# Substitutions in a nanobody against the arsenical resistance operon repressor

Target sequence: MITPPEVFKSLADETRVRATLLIADQGELCVCELMCALDDSQPKISRHLAQLRSSGLLLDRRQGQWVYYRLNPQLPGWVREILQVTAKANAAWLKDNAARLQNMDGRPVREAACC

Starting nanobody: EVQLLESGGGEVQPGGSLRLSCAASGFTIRLKYMSWYRQAPGKQREWVSTISLLGLLDYAESVKGRFTISRDNAKNTLYLQMSSLRAEDTAVYYCAAGQELFIGADLYDEDNYPYWGQGTLVTVKP

Co-folded model of the target and the binder:
């Protein structure tokens, strides 16, 4: 499905790596959460998310007026492994992004799965 | 191998405080999602709080503002600081260690936590 050059090309951007790792850590994030965490405008964030979705790294879903992004569950194991290694080794690099998300007002309420 | 050992439970009056500890061995807690769960008598086990791989904190609505999850990476220990305790907080509290970053969309699902402690009892008197 997704090839190694496609994976590395999609991740060869600071914003796309940060977004992908934050989404992976949280399971799902919406555009507003990513705008806050990355401290960036909606047009820029949406453009990066479109590239990540087009490559097959992310899937989106709608719930009401919100669009949520998650890692594609069909990703090969090696892709999940490189993201895992990257997140573990670079948590400090993401600390400001995580802090902005932690302190965000008005995060959409996460629904419990199925129950 | 992997072991989680909770401590710090006990009996307390309403409005009181307790700090629960979960000592981990066989893995490094910084490298996993860590959660607290609790089970009251006759009820299903419920999620209480999580600290994510990147250090993001989340809480069940019933404990928000009263409980604080934290970890001490040097001691390889997870904590739950509990304050303003109420009778409904009476339960056995469990420490759970999750899979790594690839566990999917629902960090609150027990099935994503392969490792559990034996539990520590917290009793808040009526």
């Amino acid at each position: 499905m997704i090839t190694p050059p496609e994976v590395f090309k999609s991740l060869a951007d600071e914003t796309r790596v940060r977004a992908t790792l934050l989404i992976a850590d949280q399971g799902e994030l919406c555009v507003c959460e990513l705008m806050c965490a990355l401290d960036d405008s909606q047009p820029k964030i949406s453009r990066h998310l479109a590239q990540l979705r087009s490559s097959g790294l992310l899937l989106d879903r709608r719930q009401g007026q919100w669009v949520y992004y998650r890692l594609n569950p069909q990703l090969p194991g090696w892709v999940r492994e490189i993201l895992q290694v990257t997140a573990k080794a670079n948590a400090a690099w993401l600390k400001d992004n995580a802090a902005r998300l932690q302190n965000m007002d008005g995060r959409p309420v996460r629904e419990a799965a199925c129950c | 191998e992997v072991q989680l050992l909770e401590s710090g439970g006990g009996e307390v009056q309403p409005g009181g405080s307790l700090r629960l500890s979960c000592a981990a061995s066989g893995f490094t807690i910084r490298l996993k999602y860590m959660s607290w769960y609790r089970q009251a008598p006759g009820k299903q086990r419920e999620w209480v709080s999580t600290i994510s791989l990147l250090g993001l904190l989340d809480y069940a609505e019933s404990v928000k503002g009263r409980f604080t999850i934290s970890r001490d990476n040097a001691k390889n220990t997870l904590y739950l600081q509990m304050s303003s305790l109420r009778a409904e907080d009476t339960a056995v509290y469990y420490c759970a260690a999750g899979q790594e970053l690839f566990i999917g969309a629902d960090l609150y699902d027990e099935d994503n936590y392969p490792y559990w402690g034996q539990g520590t009892l917290v009793t808040v008197k009526p």

The site on the repressor is mostly helical, spanning the region around D25 and Q26, a stretch from L83 to Q102, and a loop carrying R110. The nanobody's Y33 in CDR1 and S52 in CDR2 hydrogen-bond to target D25, while CDR3 reaches target L83, Q84, K88 and R110.

All structures and outcomes here are computed rather than measured, so real binding may differ. Each mutant is made from, and compared with, the incumbent, the best design so far. Numbering is sequential along each chain, and residues belong to the nanobody unless marked as the target's.

## S52D and L53F

Q: What happens when CDR2 takes S52D and L53F?

A: Predicted affinity falls sharply, and the mutant has no reliable placement. In the incumbent, S52 and the backbone of L53 hydrogen-bond to target D25, and L53 rests against target K88. Aspartate at 52 would plausibly repel D25, though neither substitution is tested alone.

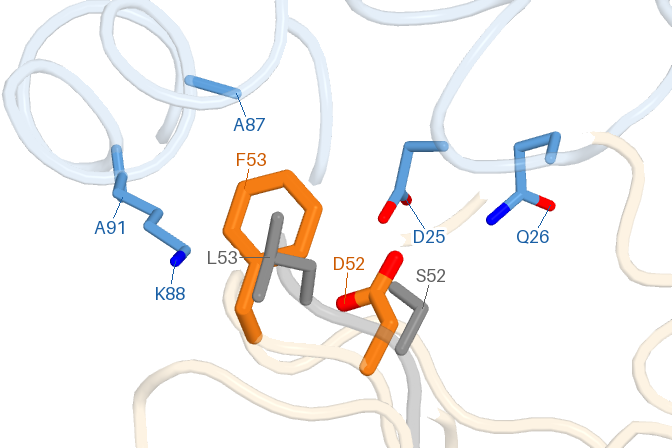
S52D and L53F overlaid on the incumbent's pose near target D25 and K88, with old side chains gray, new ones orange and target residues blue. The close-ups each come from a single predicted structure, whose polar contacts are dashed; some don't hold up in repeat predictions, and the text doesn't count them.

## L54S, G104E and D106V

Q: How does L54S in CDR2 fare with G104E and D106V in CDR3?

A: There is a large fall in predicted affinity, with no dependable pose. L54 normally nestles among target L22, D25, A91 and L94, whereas G104 only grazes target G27 and D106 has no lasting contact. Trading that leucine's hydrophobic bulk for a small polar serine is the likeliest cost.

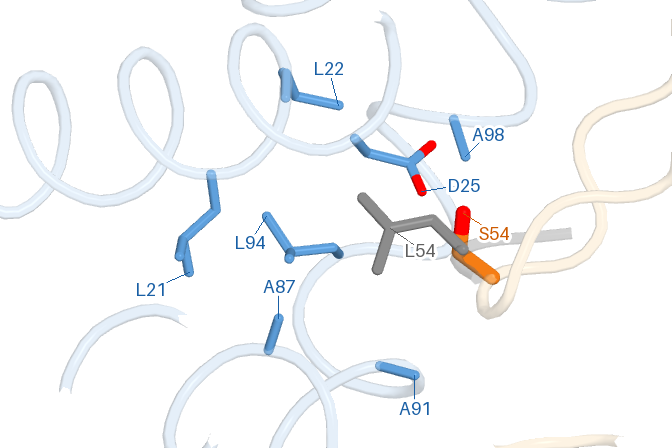
L54S overlaid on the incumbent's pose among target L22, D25, A91 and L94.

## G55L and E100Y

Q: What follows from G55L in CDR2 and E100Y in CDR3?

A: Predicted affinity falls steeply, leaving the complex uncertain. Tyrosine cannot keep the salt bridge between E100 and target K88. G55 only brushes target Q102, but leucine could restrict a backbone shape that glycine allows. Either change might be responsible.

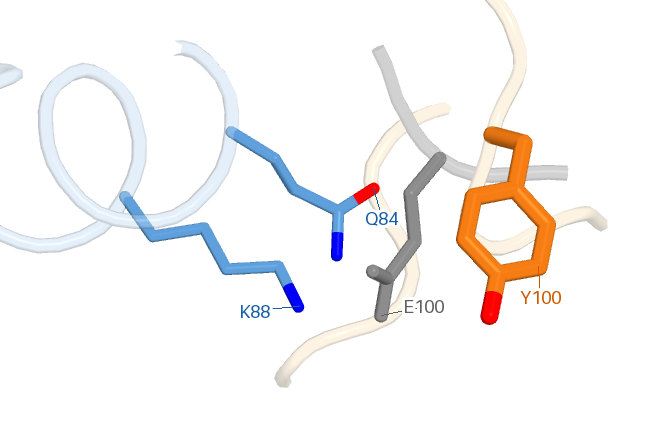
E100Y overlaid on the incumbent's pose beside target Q84 and K88.

## L31R, L53H and L101I

Q: What do L31R, L53H and L101I, one in each CDR, do together?

A: Expected affinity falls a long way, and no trustworthy pose emerges. L31 and L53 lie against target K88 in the incumbent, and nanobody L101 against target Q84. Arginine may repel the lysine, while histidine and isoleucine may fit less well than the leucines.

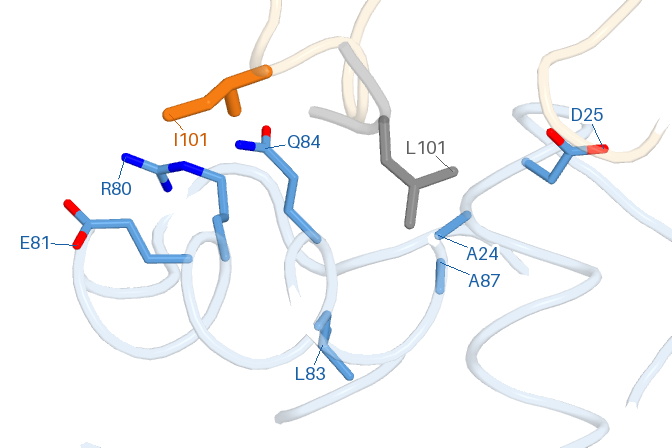
L101I overlaid on the incumbent's pose near target R80, L83 and Q84.

## S52L, L56D and L57D

Q: Where do the CDR2 substitutions S52L, L56D and L57D lead?

A: Predicted affinity falls heavily, and the placement is unresolved. S52L removes the hydroxyl that bonds to target D25. L56D puts a charge where leucine meets target Q26, A98, L101 and Q102, and L57D replaces another leucine touching Q102. The missing hydroxyl and the cost of burying a charge are both plausible causes.

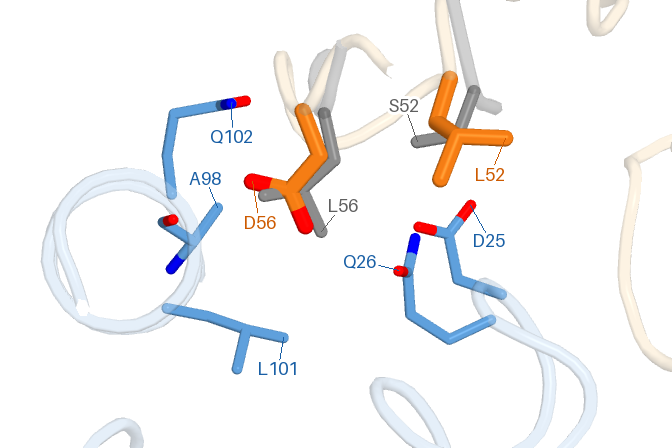
L56D and S52L overlaid on the incumbent's pose near target D25, Q26, A98 and L101.

## Y33F and L56D

Q: What if L56D is paired with Y33F in CDR1?

A: Again predicted affinity falls far, without a credible pose. Phenylalanine cannot make the hydrogen bonds that Y33 forms with target D25. The recurrence of L56D suggests that aspartate suits nonpolar target A98 and L101 poorly, though Y33F may contribute.

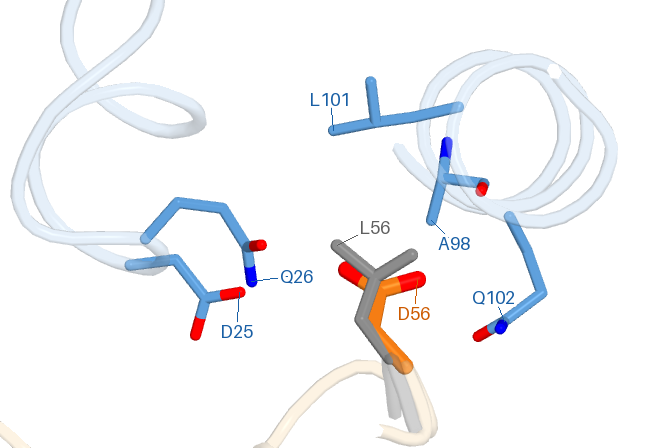
L56D overlaid on the incumbent's pose beside target Q26, A98, L101 and Q102.

## L53F and I103P

Q: How does L53F fare alongside I103P in CDR3?

A: Predicted affinity rises, and this mutant becomes the incumbent. F53 keeps the backbone hydrogen bond to target D25, and its broad ring covers target A87 and A91 as well as K88. P103 sits against D25, whereas I103 had no stable partner. Nanobody L101 also gains a backbone hydrogen bond to target Q84, and A105 meets target R70.

Fuller packing and a loop stiffened by proline may both help. The result also points to S52D as the earlier liability.

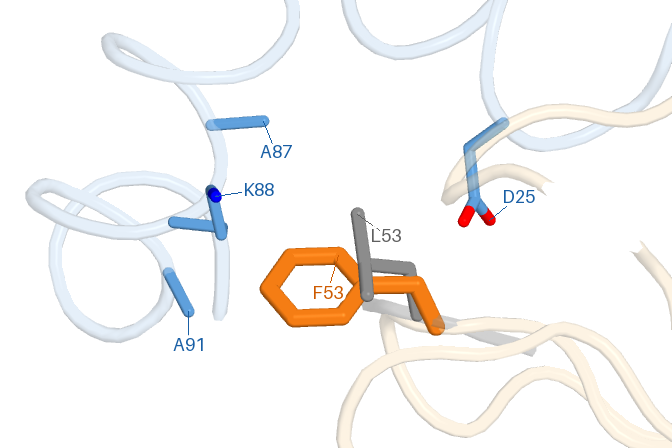
L53F with target D25, A87, K88 and A91.

## P103E and A105Q

Q: What comes of P103E and A105Q in CDR3?

A: Modelled affinity falls sharply. E103 loses proline's contact with target D25, and Q105 merely skims target G27, where alanine touched target R70. The pose shifts, separating F53 from target A91 and costing nanobody L101 its bond to target Q84 and contact with K88. Compact residues may seat this loop better.

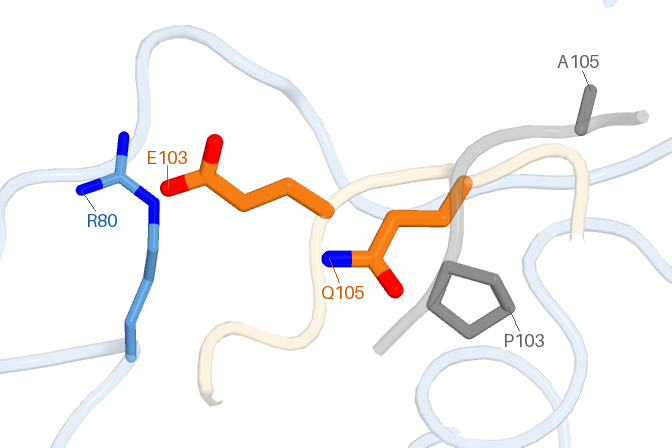
P103E and A105Q near target R80, with the incumbent overlaid on the mutant's pose.

## L31Y, L57D and L107R

Q: What is the effect of L31Y, L57D and, in CDR3, L107R?

A: Predicted affinity is about level, so the incumbent stays. Y31 still lies against target K88. D57 hydrogen-bonds to target Q102 in place of leucine's backbone bond and packing. Nanobody R107 bonds to the backbone of target Q26, a residue leucine hardly reached, but approaches the like charge of target R110. Gains and costs may cancel.

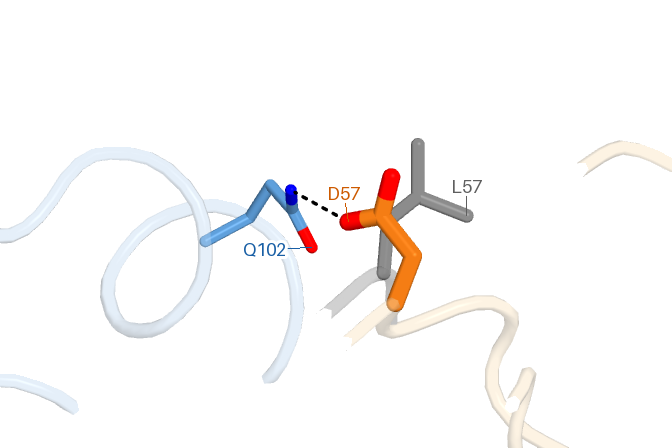
L57D beside target Q102.

## F102Y and L107Y

Q: How does the design respond to F102Y and L107Y in CDR3?

A: A large fall in predicted affinity results. F102 fits among target A24, D25, L83, Q84 and A87, but Y102 makes only a backbone hydrogen bond with A24. P103 loses target D25, and nanobody L101 its bond to target Q84. Position 107 stays marginal beside target Q26, so the added hydroxyl in the snug space at 102 is the likelier problem.

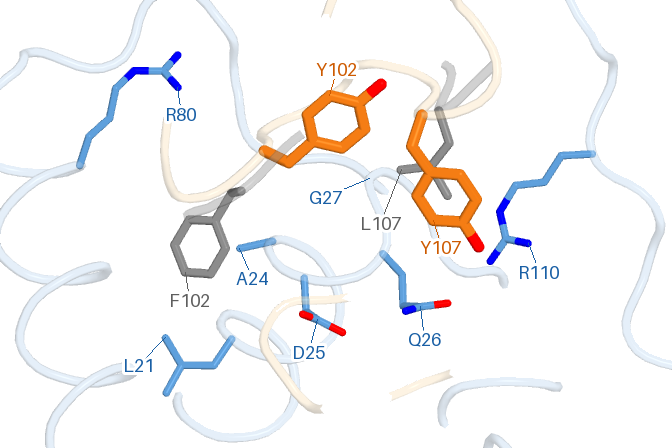
F102Y and L107Y with target A24, D25, Q26 and R110.

## L56V, L57T and D58N

Q: What happens with L56V, L57T and D58N in CDR2?

A: Predicted affinity rises, and all three substitutions are carried forward. V56 keeps contact with target Q26, A98 and L101, though not Q102. T57 retains leucine's contacts with target Q102 and adds a side-chain hydrogen bond. N58 bonds to target Q26 and R107, where D58 had no consistent partner, and S52 now bonds to Q26 too. The richer polar network probably helps, but the credit cannot be divided.

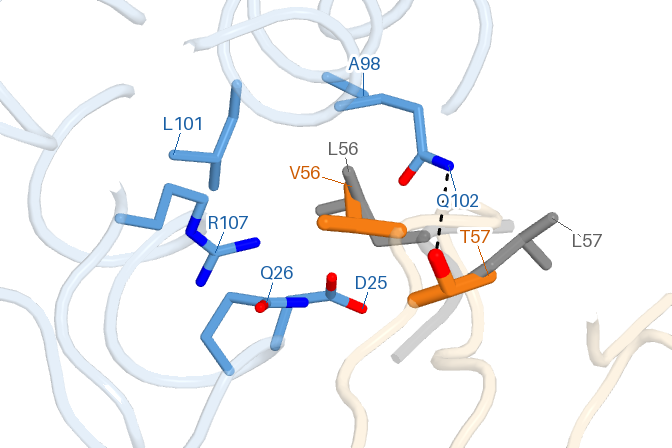
L56V and L57T with target Q26, A98, L101 and Q102.

## L31E and G104Q

Q: What do L31E and G104Q change?

A: Expected affinity holds roughly steady, and neither substitution is kept. E31 adds a salt bridge to the existing contact with target K88, while position 104 swaps a glancing touch on target G27 for one on R80. W47 gains target R110 as A105 loses target E28. The salt bridge may be worth little if water competes for its charges.

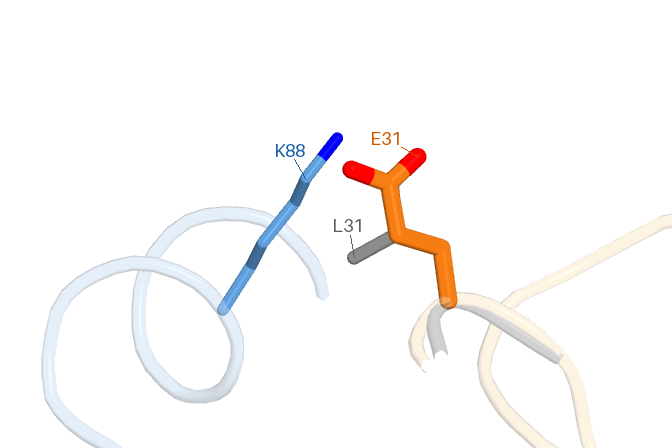
L31E beside target K88.

## F102T and P103T

Q: How do F102T and P103T compare with the incumbent?

A: Predicted affinity falls far below it. T102 scarcely reaches target A24, and T103 leaves target D25 for R80. A105 loses target E28 and R70, and the hydrogen bond to target Q84 passes from nanobody L101 to E100. Threonine is probably too small to replace the ring, and losing proline may loosen the loop.

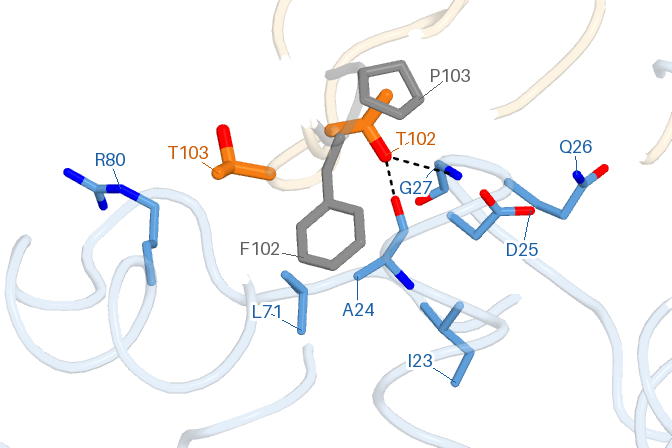
F102T and P103T with target A24, D25 and R80.

## V56D, N58S and P103S

Q: What results from V56D, N58S and P103S?

A: Computed affinity falls steeply, and the mutant cannot be placed with confidence. Aspartate again replaces a nonpolar partner of target A98 and L101. The serines may also forfeit the bonds from N58 to target Q26 and R107, and the fit of P103 against target D25.

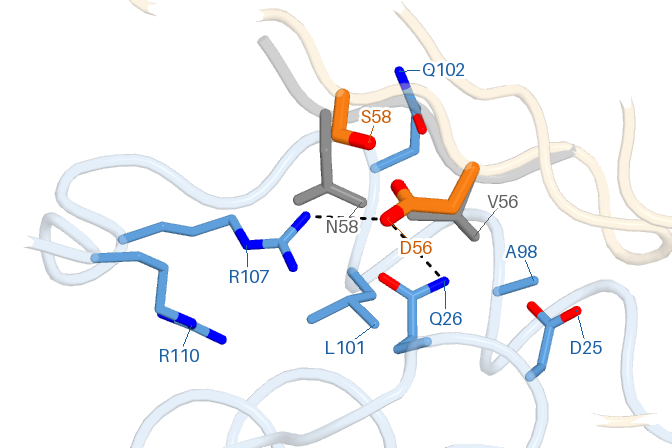
V56D and N58S overlaid on the incumbent's pose near target Q26, A98, L101 and R107.

## F102R and Y108R

Q: What if CDR3 takes F102R and Y108R?

A: The fall in predicted affinity is large. R102 just brushes target A24, and R108 gives up tyrosine's contacts with target R110, E111 and A112. The pose shifts, and F53 loses target A91. Charge probably suits the phenylalanine's niche poorly, and target R110 may repel R108.

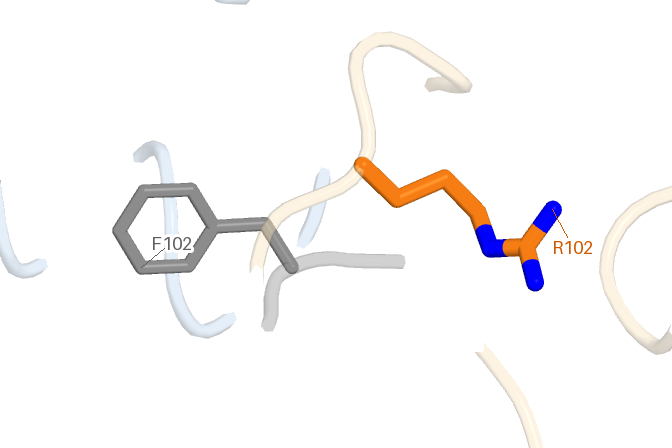
F102R with the incumbent overlaid on the mutant's pose and no target residue near enough to draw.

## S52K, V56Y and F102W

Q: How do the larger side chains of S52K, V56Y and F102W fare?

A: Predicted affinity falls sharply. W102 keeps phenylalanine's contacts and adds target L21, while Y56 trades target A98 for Q102 and R107. K52 bonds to the backbone of target Q26 but lacks serine's bond to D25. N58 loses its bonds to target Q26 and R107, and nanobody L101 its bond to target Q84. Added bulk seems to disrupt the polar network, though no substitution is isolated.

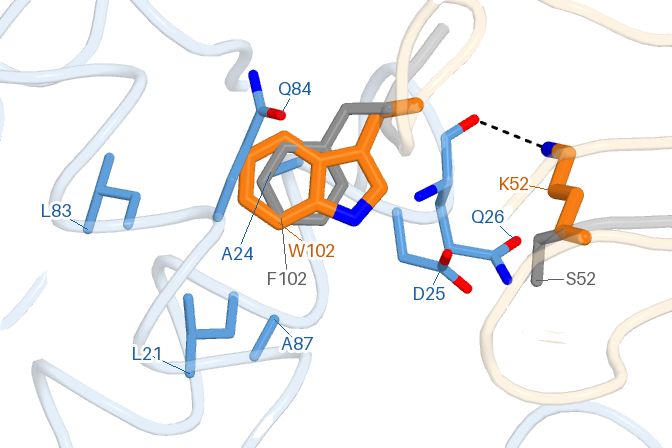
F102W and S52K with target L21, D25, Q26 and Q84.

## The final design

The best design carries L53F, L56V, L57T, D58N and I103P, and has a confidently modelled interface and a predicted affinity far above the start's.

Final nanobody: EVQLLESGGGEVQPGGSLRLSCAASGFTIRLKYMSWYRQAPGKQREWVSTISFLGVTNYAESVKGRFTISRDNAKNTLYLQMSSLRAEDTAVYYCAAGQELFPGADLYDEDNYPYWGQGTLVTVKP

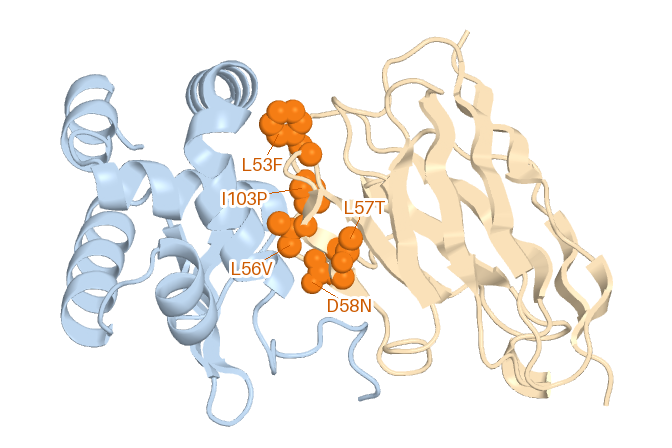
The final complex, with the target pale blue, the nanobody pale orange and side chains that differ from the start as orange spheres.

## What the predictions favor

Because substitutions always come in groups, these preferences are inferences. The predictions favor a CDR2 that holds target D25 through a small hydrogen-bonding serine at 52 and the backbones of 53 and 54. Around this, they favor phenylalanine at 53, leucine at 54 and a modest aliphatic residue at 56, facing the target's helical stretch from A87 to L101. Neutral polar T57 and N58 extend the hydrogen bonding to target Q102, Q26 and R107.

In CDR3, they favor leucine at 101 against target Q84, phenylalanine at 102 between target A24 and A87, proline at 103, alanine at 105 and tyrosine at 108 along the target's R110 loop. Position 31 in CDR1 is more permissive, accepting tyrosine or glutamate.

The predictions argue against charge or bulk at 52, serine at 54, aspartate at 56, and replacing F102, even with another aromatic residue.